# A nanobody against an immunoglobulin V-set domain

We begin with a nanobody of 118 residues, modelled against an immunoglobulin V-set domain-containing protein from Toxicofera. Every structure you meet here, and every gain, loss or tie in binding, is computed rather than measured.

The target: MGLTADVSLAVATCLLSAEALRIVANPPNPRVGQSVSFSLQDFDYPYICFWSRGNKFNKGSMIFQVEAGRLVRTGGGFTGREHLGKDCAITINNLQASDSIDYNVIILDGKPFLNQRWRDTLIRLHVASEYQKDGSS

The starting nanobody: QVQLVESGGGLVQAGGSLRLSCVVSGSISSSYFVGWYRQAPGKQRELVAAILSTGITNYVDSVKGRFTISKDNAKKTVYLQMNSLKPEDTADYFCNLAQWSDGFTIVWGQGTQVTVSS

Predicted complex (target, then binder):
Amino acid sequence: MGLTADVSLAVATCLLSAEALRIVANPPNPRVGQSVSFSLQDFDYPYICFWSRGNKFNKGSMIFQVEAGRLVRTGGGFTGREHLGKDCAITINNLQASDSIDYNVIILDGKPFLNQRWRDTLIRLHVASEYQKDGSS
Amino acid sequence: QVQLVESGGGLVQAGGSLRLSCVVSGSISSSYFVGWYRQAPGKQRELVAAILSTGITNYVDSVKGRFTISKDNAKKTVYLQMNSLKPEDTADYFCNLAQWSDGFTIVWGQGTQVTVSS
């Protein structure tokens, strides 16, 4: 693997890439009825972004289309429980077991007049039940 | 199955003008982004100008006032008018289409060389 692999491949194989787009969930292990926020890390400026349910983007899976921080439209993946935050962050309220899926984000990263490039990543969310076992008795 | 063909590059003296064309063959969705990127030898590919299906345009600061991006929907063509060219504009110029009406796709053209001599 030549010089170009040293940056992208070696970082991917040896270390966590500080340049790879990442999604961070807060809290990392939410339960049914709680909320979760997905924040982007290791980006410059998410000028355009799309959130979708599942690991592929289409009209039926899209949650949000965002341009310059403004919501442009919602898609078939929008349930009314999702809210747009700063820097293309997304919050999902009142989590349900059916929210335990992949979420995909696609961004045009970079300020409008500088080095913009398309990047994408995903996160698998696991929504725990309200109880691990029925210990309330 | 969408393809892009760039044309209009060439050799020009500093201060001159060129018009690049990006012809789209195949289907274009109602929601899209077209960007002109350039790559000088030993440099990373960088965005120069972009136009969205809504008509919104953006330019890198170094070309503002000199370059103009435009589209002709009937011809399925996006243009980059490059005026007041400088040697620093020398690069391979690439057209990029991203579209998302029904699935997300990204397509690149093969590029067209622009050389600006002093």

Numbering runs sequentially along each chain, with no antibody scheme. The nanobody's CDR3 lays W100 and F104 against the target's F50 and F57, while its F33, A98 and I106 meet the target's W118. Its N58, V60 and K64 lie against the target's F113. Each mutant is made from the best design so far, the parent, and substitutions always refer to the nanobody.

## W100M, S101Q and F104Y

For W100M, S101Q and F104Y, predicted affinity declines from the parent. In the parent, W100 and F104 cover the target's F50 and F57, W100 hydrogen-bonds to target Q65, and S101 only brushes target K59. The mutant cannot be placed reliably, so we have no new contacts to explain the decline.

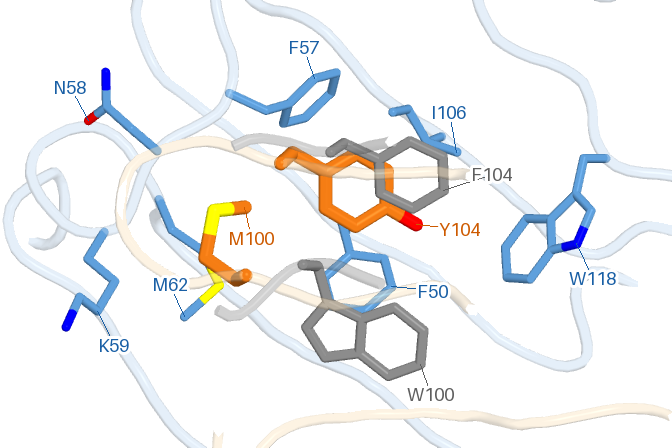
W100M and F104Y near target F50, F57 and W118, with old side chains gray, new ones orange and target residues blue. Dashes in these pictures mark polar contacts in a single prediction; some don't hold up in repeat predictions, and the text doesn't count them.

## N58G and F104Y

The pair N58G and F104Y is predicted to reduce affinity. Glycine removes a CDR2 side chain that hydrogen-bonds to target Y47 and rests against target F113, while tyrosine brings a hydroxyl to a hydrophobic patch. Either could cost something, but the mutant's pose is too uncertain to tell.

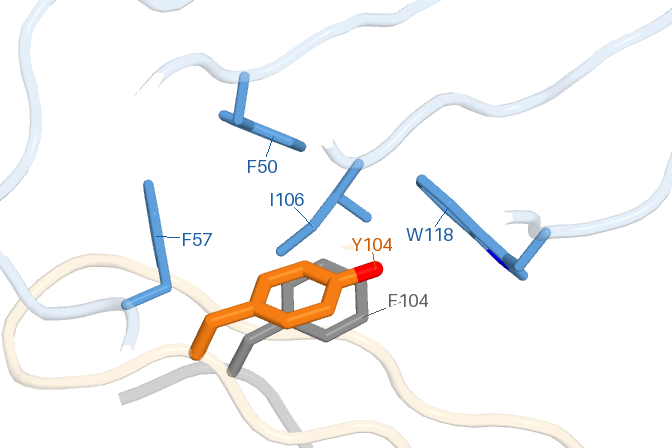
F104Y beside target F50, F57, I106 and W118.

## D102F and F104K

With D102F and F104K, the nanobody is expected to bind far less strongly than the parent. D102 only grazes target N58, whereas F104 sits among target F50, F57, I106 and W118. Burying a charge there is a plausible penalty, though again no dependable pose emerges.

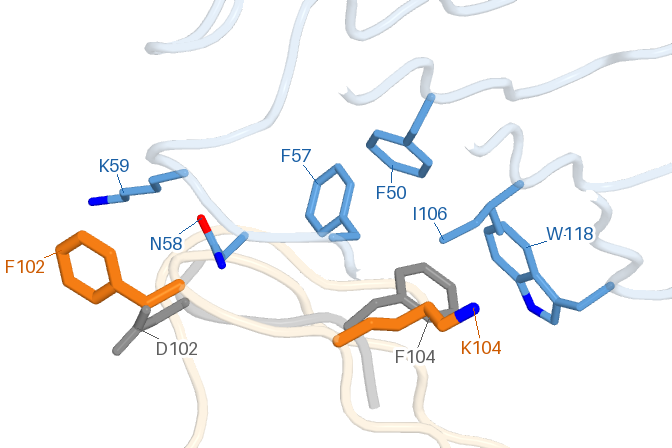
F104K and D102F, laid onto the parent's pose, near target F50, F57, N58 and W118.

## T54S, Q99Y and W100E

T54S, Q99Y and W100E seem, in the model, to help binding greatly. The pose shifts. E100 gives up the tryptophan's contacts, lying along target N58 and K59 and hydrogen-bonding to the K59 backbone, and the nanobody's Y32 now covers target F50 and F57. S54 gains a hydrogen bond to target E67, while position 99 stays out of steady contact. Polar groups appear to find good partners, though we cannot divide the credit. This mutant becomes the parent.

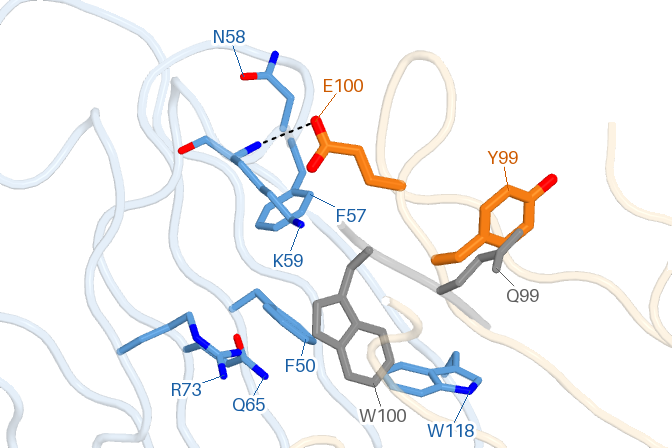
W100E and Q99Y with target F50, F57, N58 and K59.

## E100R and I106Q

Versus the parent, the mutant with E100R and I106Q is predicted to be much the weaker binder. The pose moves, and arginine leans on target F57, abandoning the bond to K59. A positive charge may be unwelcome near that lysine. Q106 still touches target W118, but the nanobody's N96 loses its hydrogen bond to that tryptophan.

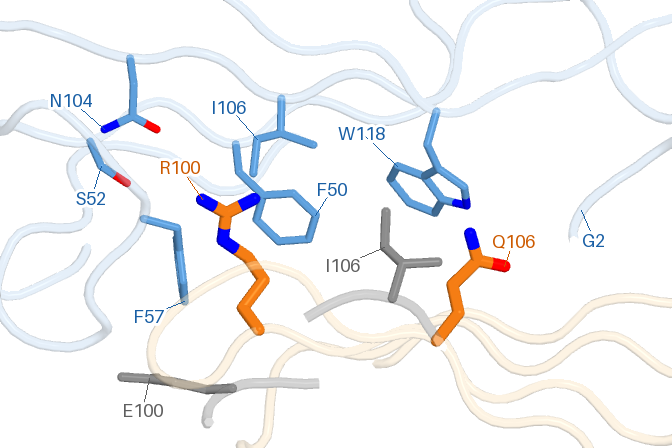
E100R and I106Q among target F50, F57, I106 and W118.

## V34M, E100F and G103D

Predicted affinity falls steeply with V34M, E100F and G103D. F100 spreads across target F50, F57, N58 and M62, but cannot hydrogen-bond to K59, and the nanobody's Y32 loses target F57. D103 only skims the target, and position 34 stays clear of it. Extra hydrophobic contact apparently does not compensate.

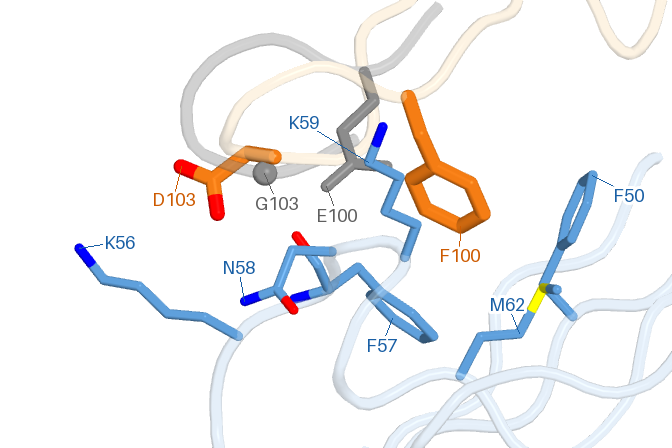
E100F and G103D near target F50, K56, F57 and K59.

## S53G, I56T and T57I

S53G, I56T and T57I, all in CDR2, are computed to enhance affinity substantially. Glycine drops the serine's side-chain bonds to target Q65 and E67 but keeps the backbone bond to E67. T56 brushes the target, and I57 makes no lasting contact.

Now look at the framework: Y37 hydrogen-bonds to target Q116, and R45 and L47 pair backbone to backbone with target N115 and F113. Perhaps a trimmer CDR2 lets the whole domain settle. We carry all three substitutions forward.

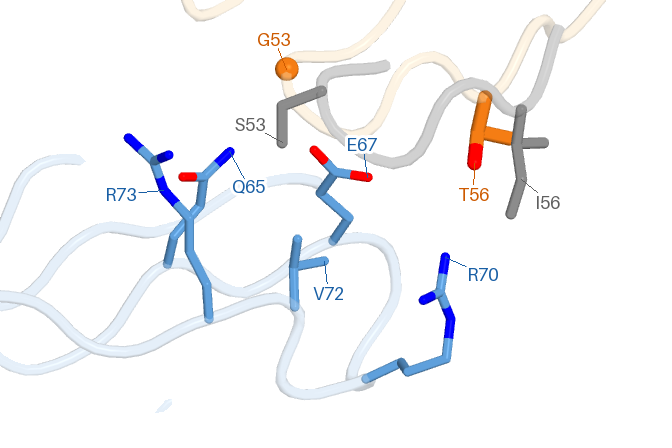
S53G and I56T beside target Q65, E67 and R70.

## G53Q, N96W and G103Q

The mutant carrying G53Q, N96W and G103Q should, by prediction, bind far more weakly than the parent. All three add bulk: where G53 bonds to target E67, where N96 bonds to target W118, and where G103 skims target K56 and F57. Crowding is possible, but we have no trustworthy pose to check.

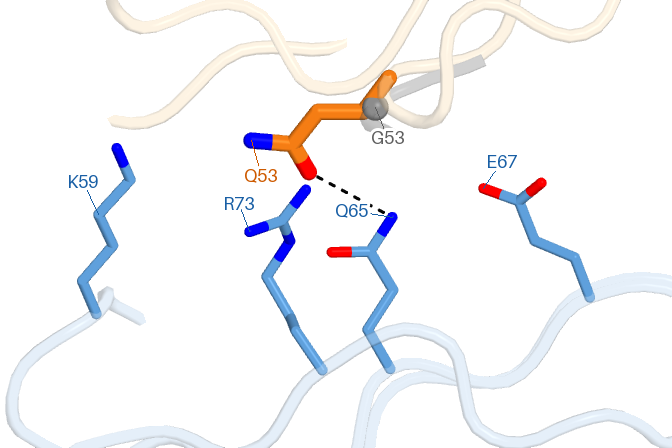
G53Q near target Q65, E67 and R73.

## Y32F and T105S

Y32F with T105S looks binding-neutral in the model. In CDR1, phenylalanine covers target F50 and F57 just as tyrosine does, and position 105 has no steady contact either way. The ring seems sufficient without its hydroxyl. We keep the parent.

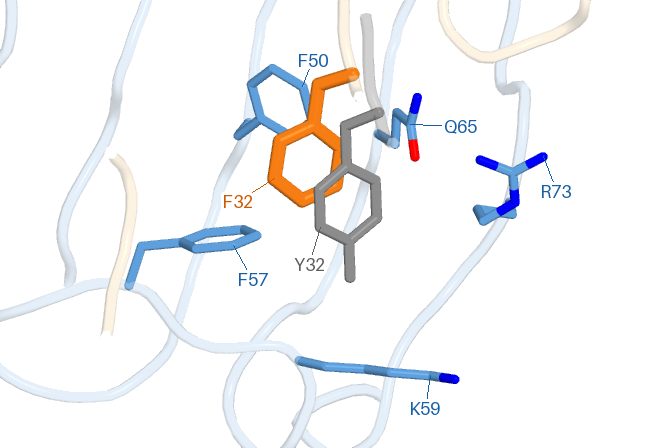
Y32F against target F50 and F57.

## Y32S, F104L and I106V

Against the parent, Y32S, F104L and I106V make a much weaker predicted binder. All three side chains shrink. S32 keeps target F50 but loses F57, L104 no longer reaches target W118, and V106 still touches it. The nanobody's L47 also loses its backbone pairing. Together, they may leave the aromatic patch underfilled.

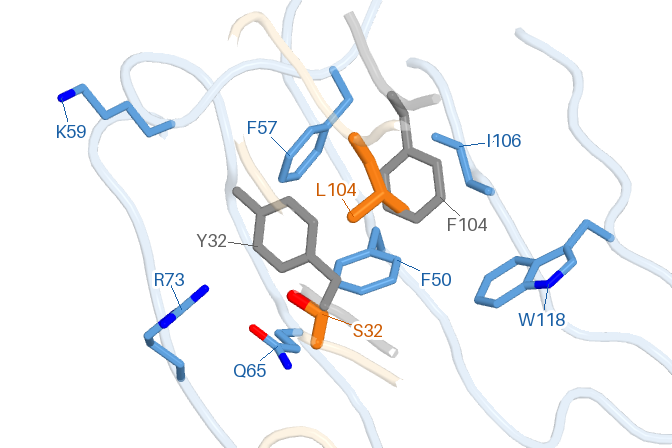
F104L and Y32S around target F50, F57 and W118.

## T56K and F104Y

With T56K and F104Y comes a large drop in predicted affinity. K56 loses the threonine's light touch on target E67 and R70. Y104 keeps the phenylalanine's neighbours and even adds a backbone bond to target F57, so the contacts explain little. A buried hydroxyl might be costly, but this substitution is never tested alone.

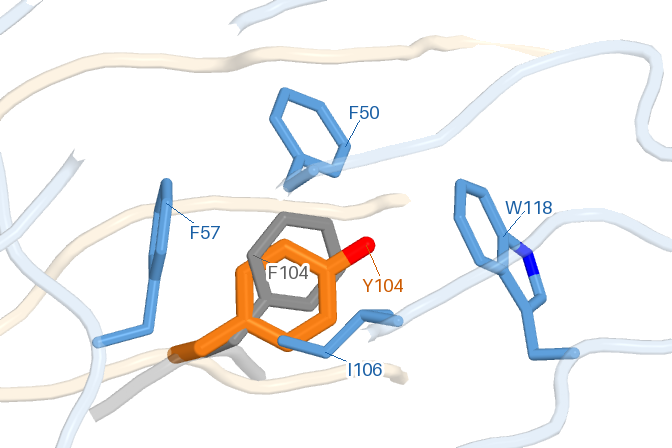
F104Y among target F50, F57, I106 and W118.

## S54I and D102E

S54I and D102E come out as strongly affinity-reducing in the calculation. Isoleucine keeps contact with target V72 but loses the serine's hydrogen bonds to E67. The longer glutamate loses the salt bridge that D102 makes with target K56. The framework bonds from Y37, R45 and L47 go too. Both positions seem to want short polar side chains.

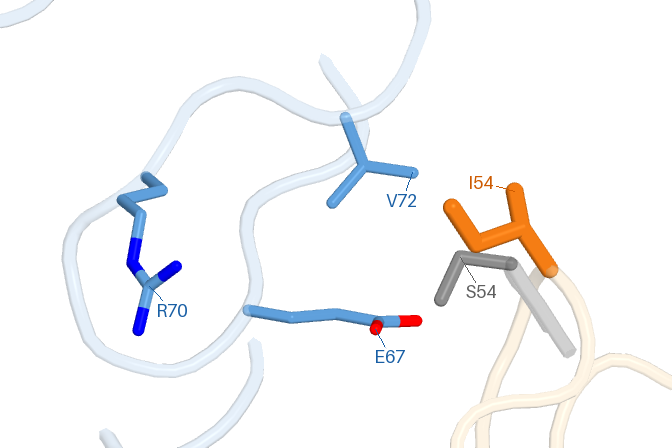
S54I beside target E67, R70 and V72.

## F33M, G53A and A98S

With F33M, G53A and A98S, modelled binding is far weaker than the parent's. F33 spans target I48, L108 and W118, whereas methionine reaches only L108. The backbone bond at position 53 switches from target E67 to R73, and S98 stays against W118. The same framework bonds disappear, suggesting that small loop changes can unseat distant contacts.

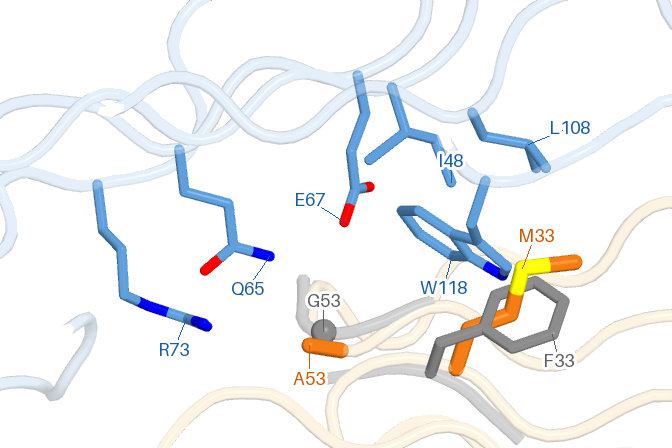
F33M and G53A with target I48, E67, R73, L108 and W118.

## N58V, E100W and G103Y

N58V, E100W and G103Y appear to hurt predicted binding badly. Valine keeps target F113 but cannot hydrogen-bond to target Y47. W100 lies along the target's F57 to K59 loop without the glutamate's bond, and Y103 merely grazes it. The nanobody's D102 also loses its salt bridge. Trading polar links for bulk looks like a poor exchange.

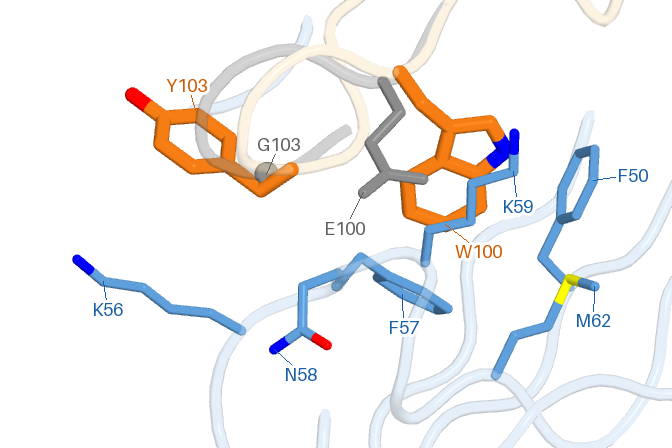
E100W and G103Y along target K56, F57, N58 and K59.

## L52Y, S54L and T56S

Compared with the parent, L52Y, S54L and T56S give the weaker predicted binder. L52 touches target E67, while tyrosine also reaches Y47, I48, L108 and Q116, hydrogen-bonding to the last. L54 loses the side-chain bond to E67, and S56 remains peripheral. The pose shifts and the framework bonds rearrange, which may offset the tyrosine's wider reach.

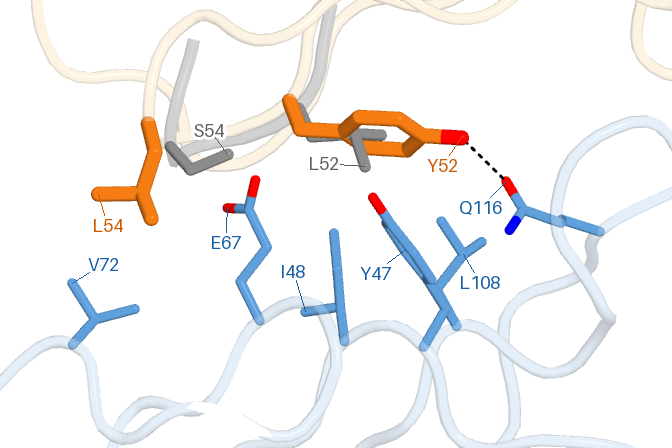
L52Y and S54L, with the parent laid onto the new pose, near target Y47, E67, V72 and Q116.

## V34K and F104M

V34K with F104M improves predicted affinity over the parent. Position 34 has no steady target contact before or after. Methionine keeps target F50, F57 and I106 while letting go of W118, and the nanobody's E100 gains contact with F57. A flexible hydrophobic chain may fit well here, but leucine makes the same contacts in an earlier mutant, and K34 could contribute indirectly. This is our new parent.

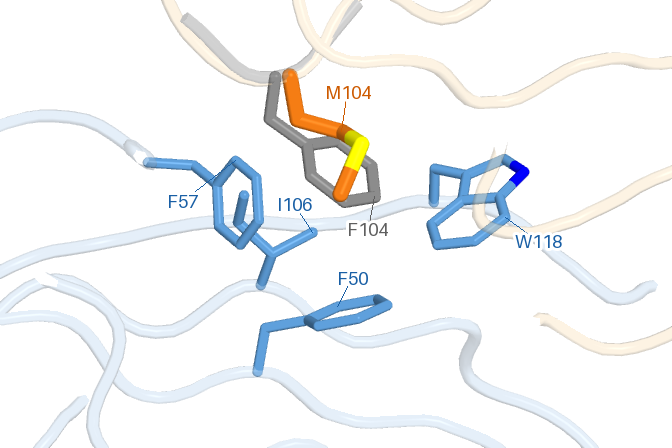
F104M with target F50, F57, I106 and W118.

## L52N, S54L and G103Y

L52N, S54L and G103Y are predicted to lower affinity. N52 hydrogen-bonds to target E67 but leaves Y47, and Y103 leans on target K56. L54 rests against target V72 and R73 without the serine's bonds to E67. The nanobody's G53 and N58 lose their hydrogen bonds too, so CDR2 seems less well anchored overall.

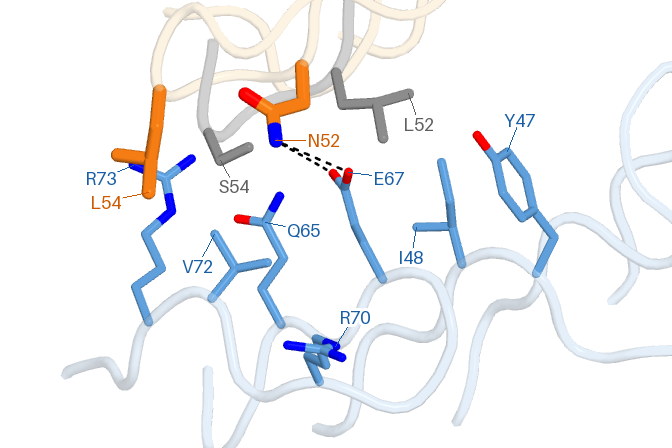
S54L and L52N near target Y47, E67, V72 and R73.

## E100F, G103D and M104F

With E100F, G103D and M104F, the mutant is expected to bind much less strongly than the parent. F104 regains target W118, and both it and D103 bond to the backbone of target F57. But F100 forfeits the bond to target K59, and the nanobody's Y32 and L47 lose contacts. As before, the aromatic may be displacing Y32 from target F57.

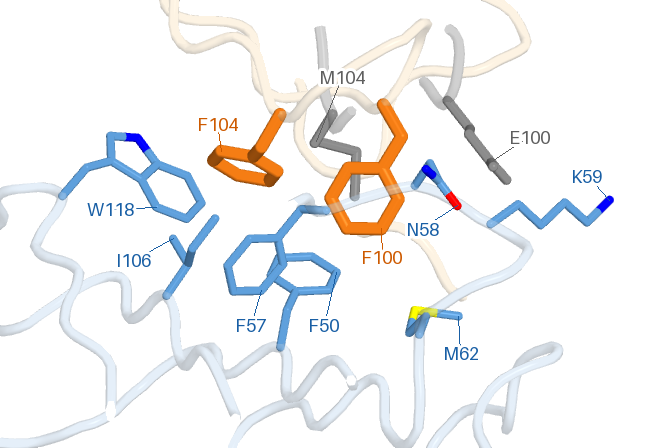
E100F and M104F among target F50, F57, K59 and W118.

## What this target wants

The best design overall is the V34K and F104M mutant, which also carries S53G, T54S, I56T, T57I, Q99Y and W100E. Its modelled interface is confident, and its predicted binding is far better than the start's.

Its sequence: QVQLVESGGGLVQAGGSLRLSCVVSGSISSSYFKGWYRQAPGKQRELVAAILGSGTINYVDSVKGRFTISKDNAKKTVYLQMNSLKPEDTADYFCNLAYESDGMTIVWGQGTQVTVSS

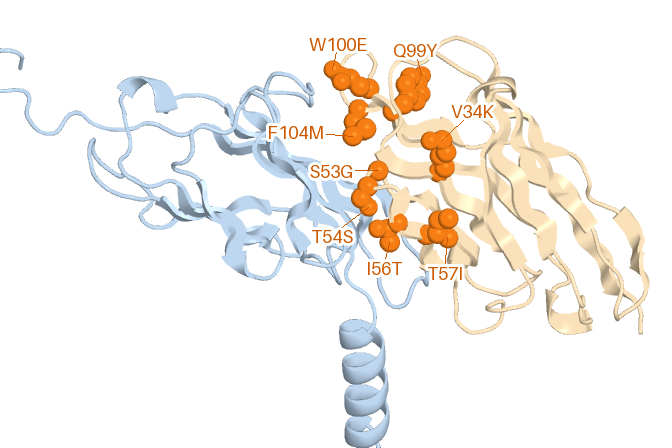
The whole final complex, with the target pale blue, the nanobody pale orange and side chains that differ from the start as orange spheres.

Substitutions always come in groups here, so these preferences are inferences. The predictions favor hydrophobic cover for the target's F50, F57 and W118: an aromatic ring at nanobody position 32, phenylalanine at 33, methionine or phenylalanine at 104, and A98 and I106 alongside.

Around that core, they favor specific polar partners. The nanobody's E100 and D102 engage the target loop bearing K56 and K59. Its G53 and S54 hold target E67, its N58 bonds to target Y47, and its N96 to target W118. Framework residues Y37, R45 and L47 fasten the target's stretch from F113 to Q116.

The predictions disfavor aromatics or arginine in place of E100, tyrosine or lysine at 104, larger side chains at 53, 54 and 103, and changes that loosen the framework's hold. A new local contact is worth little if the rest of the interface has to pay for it.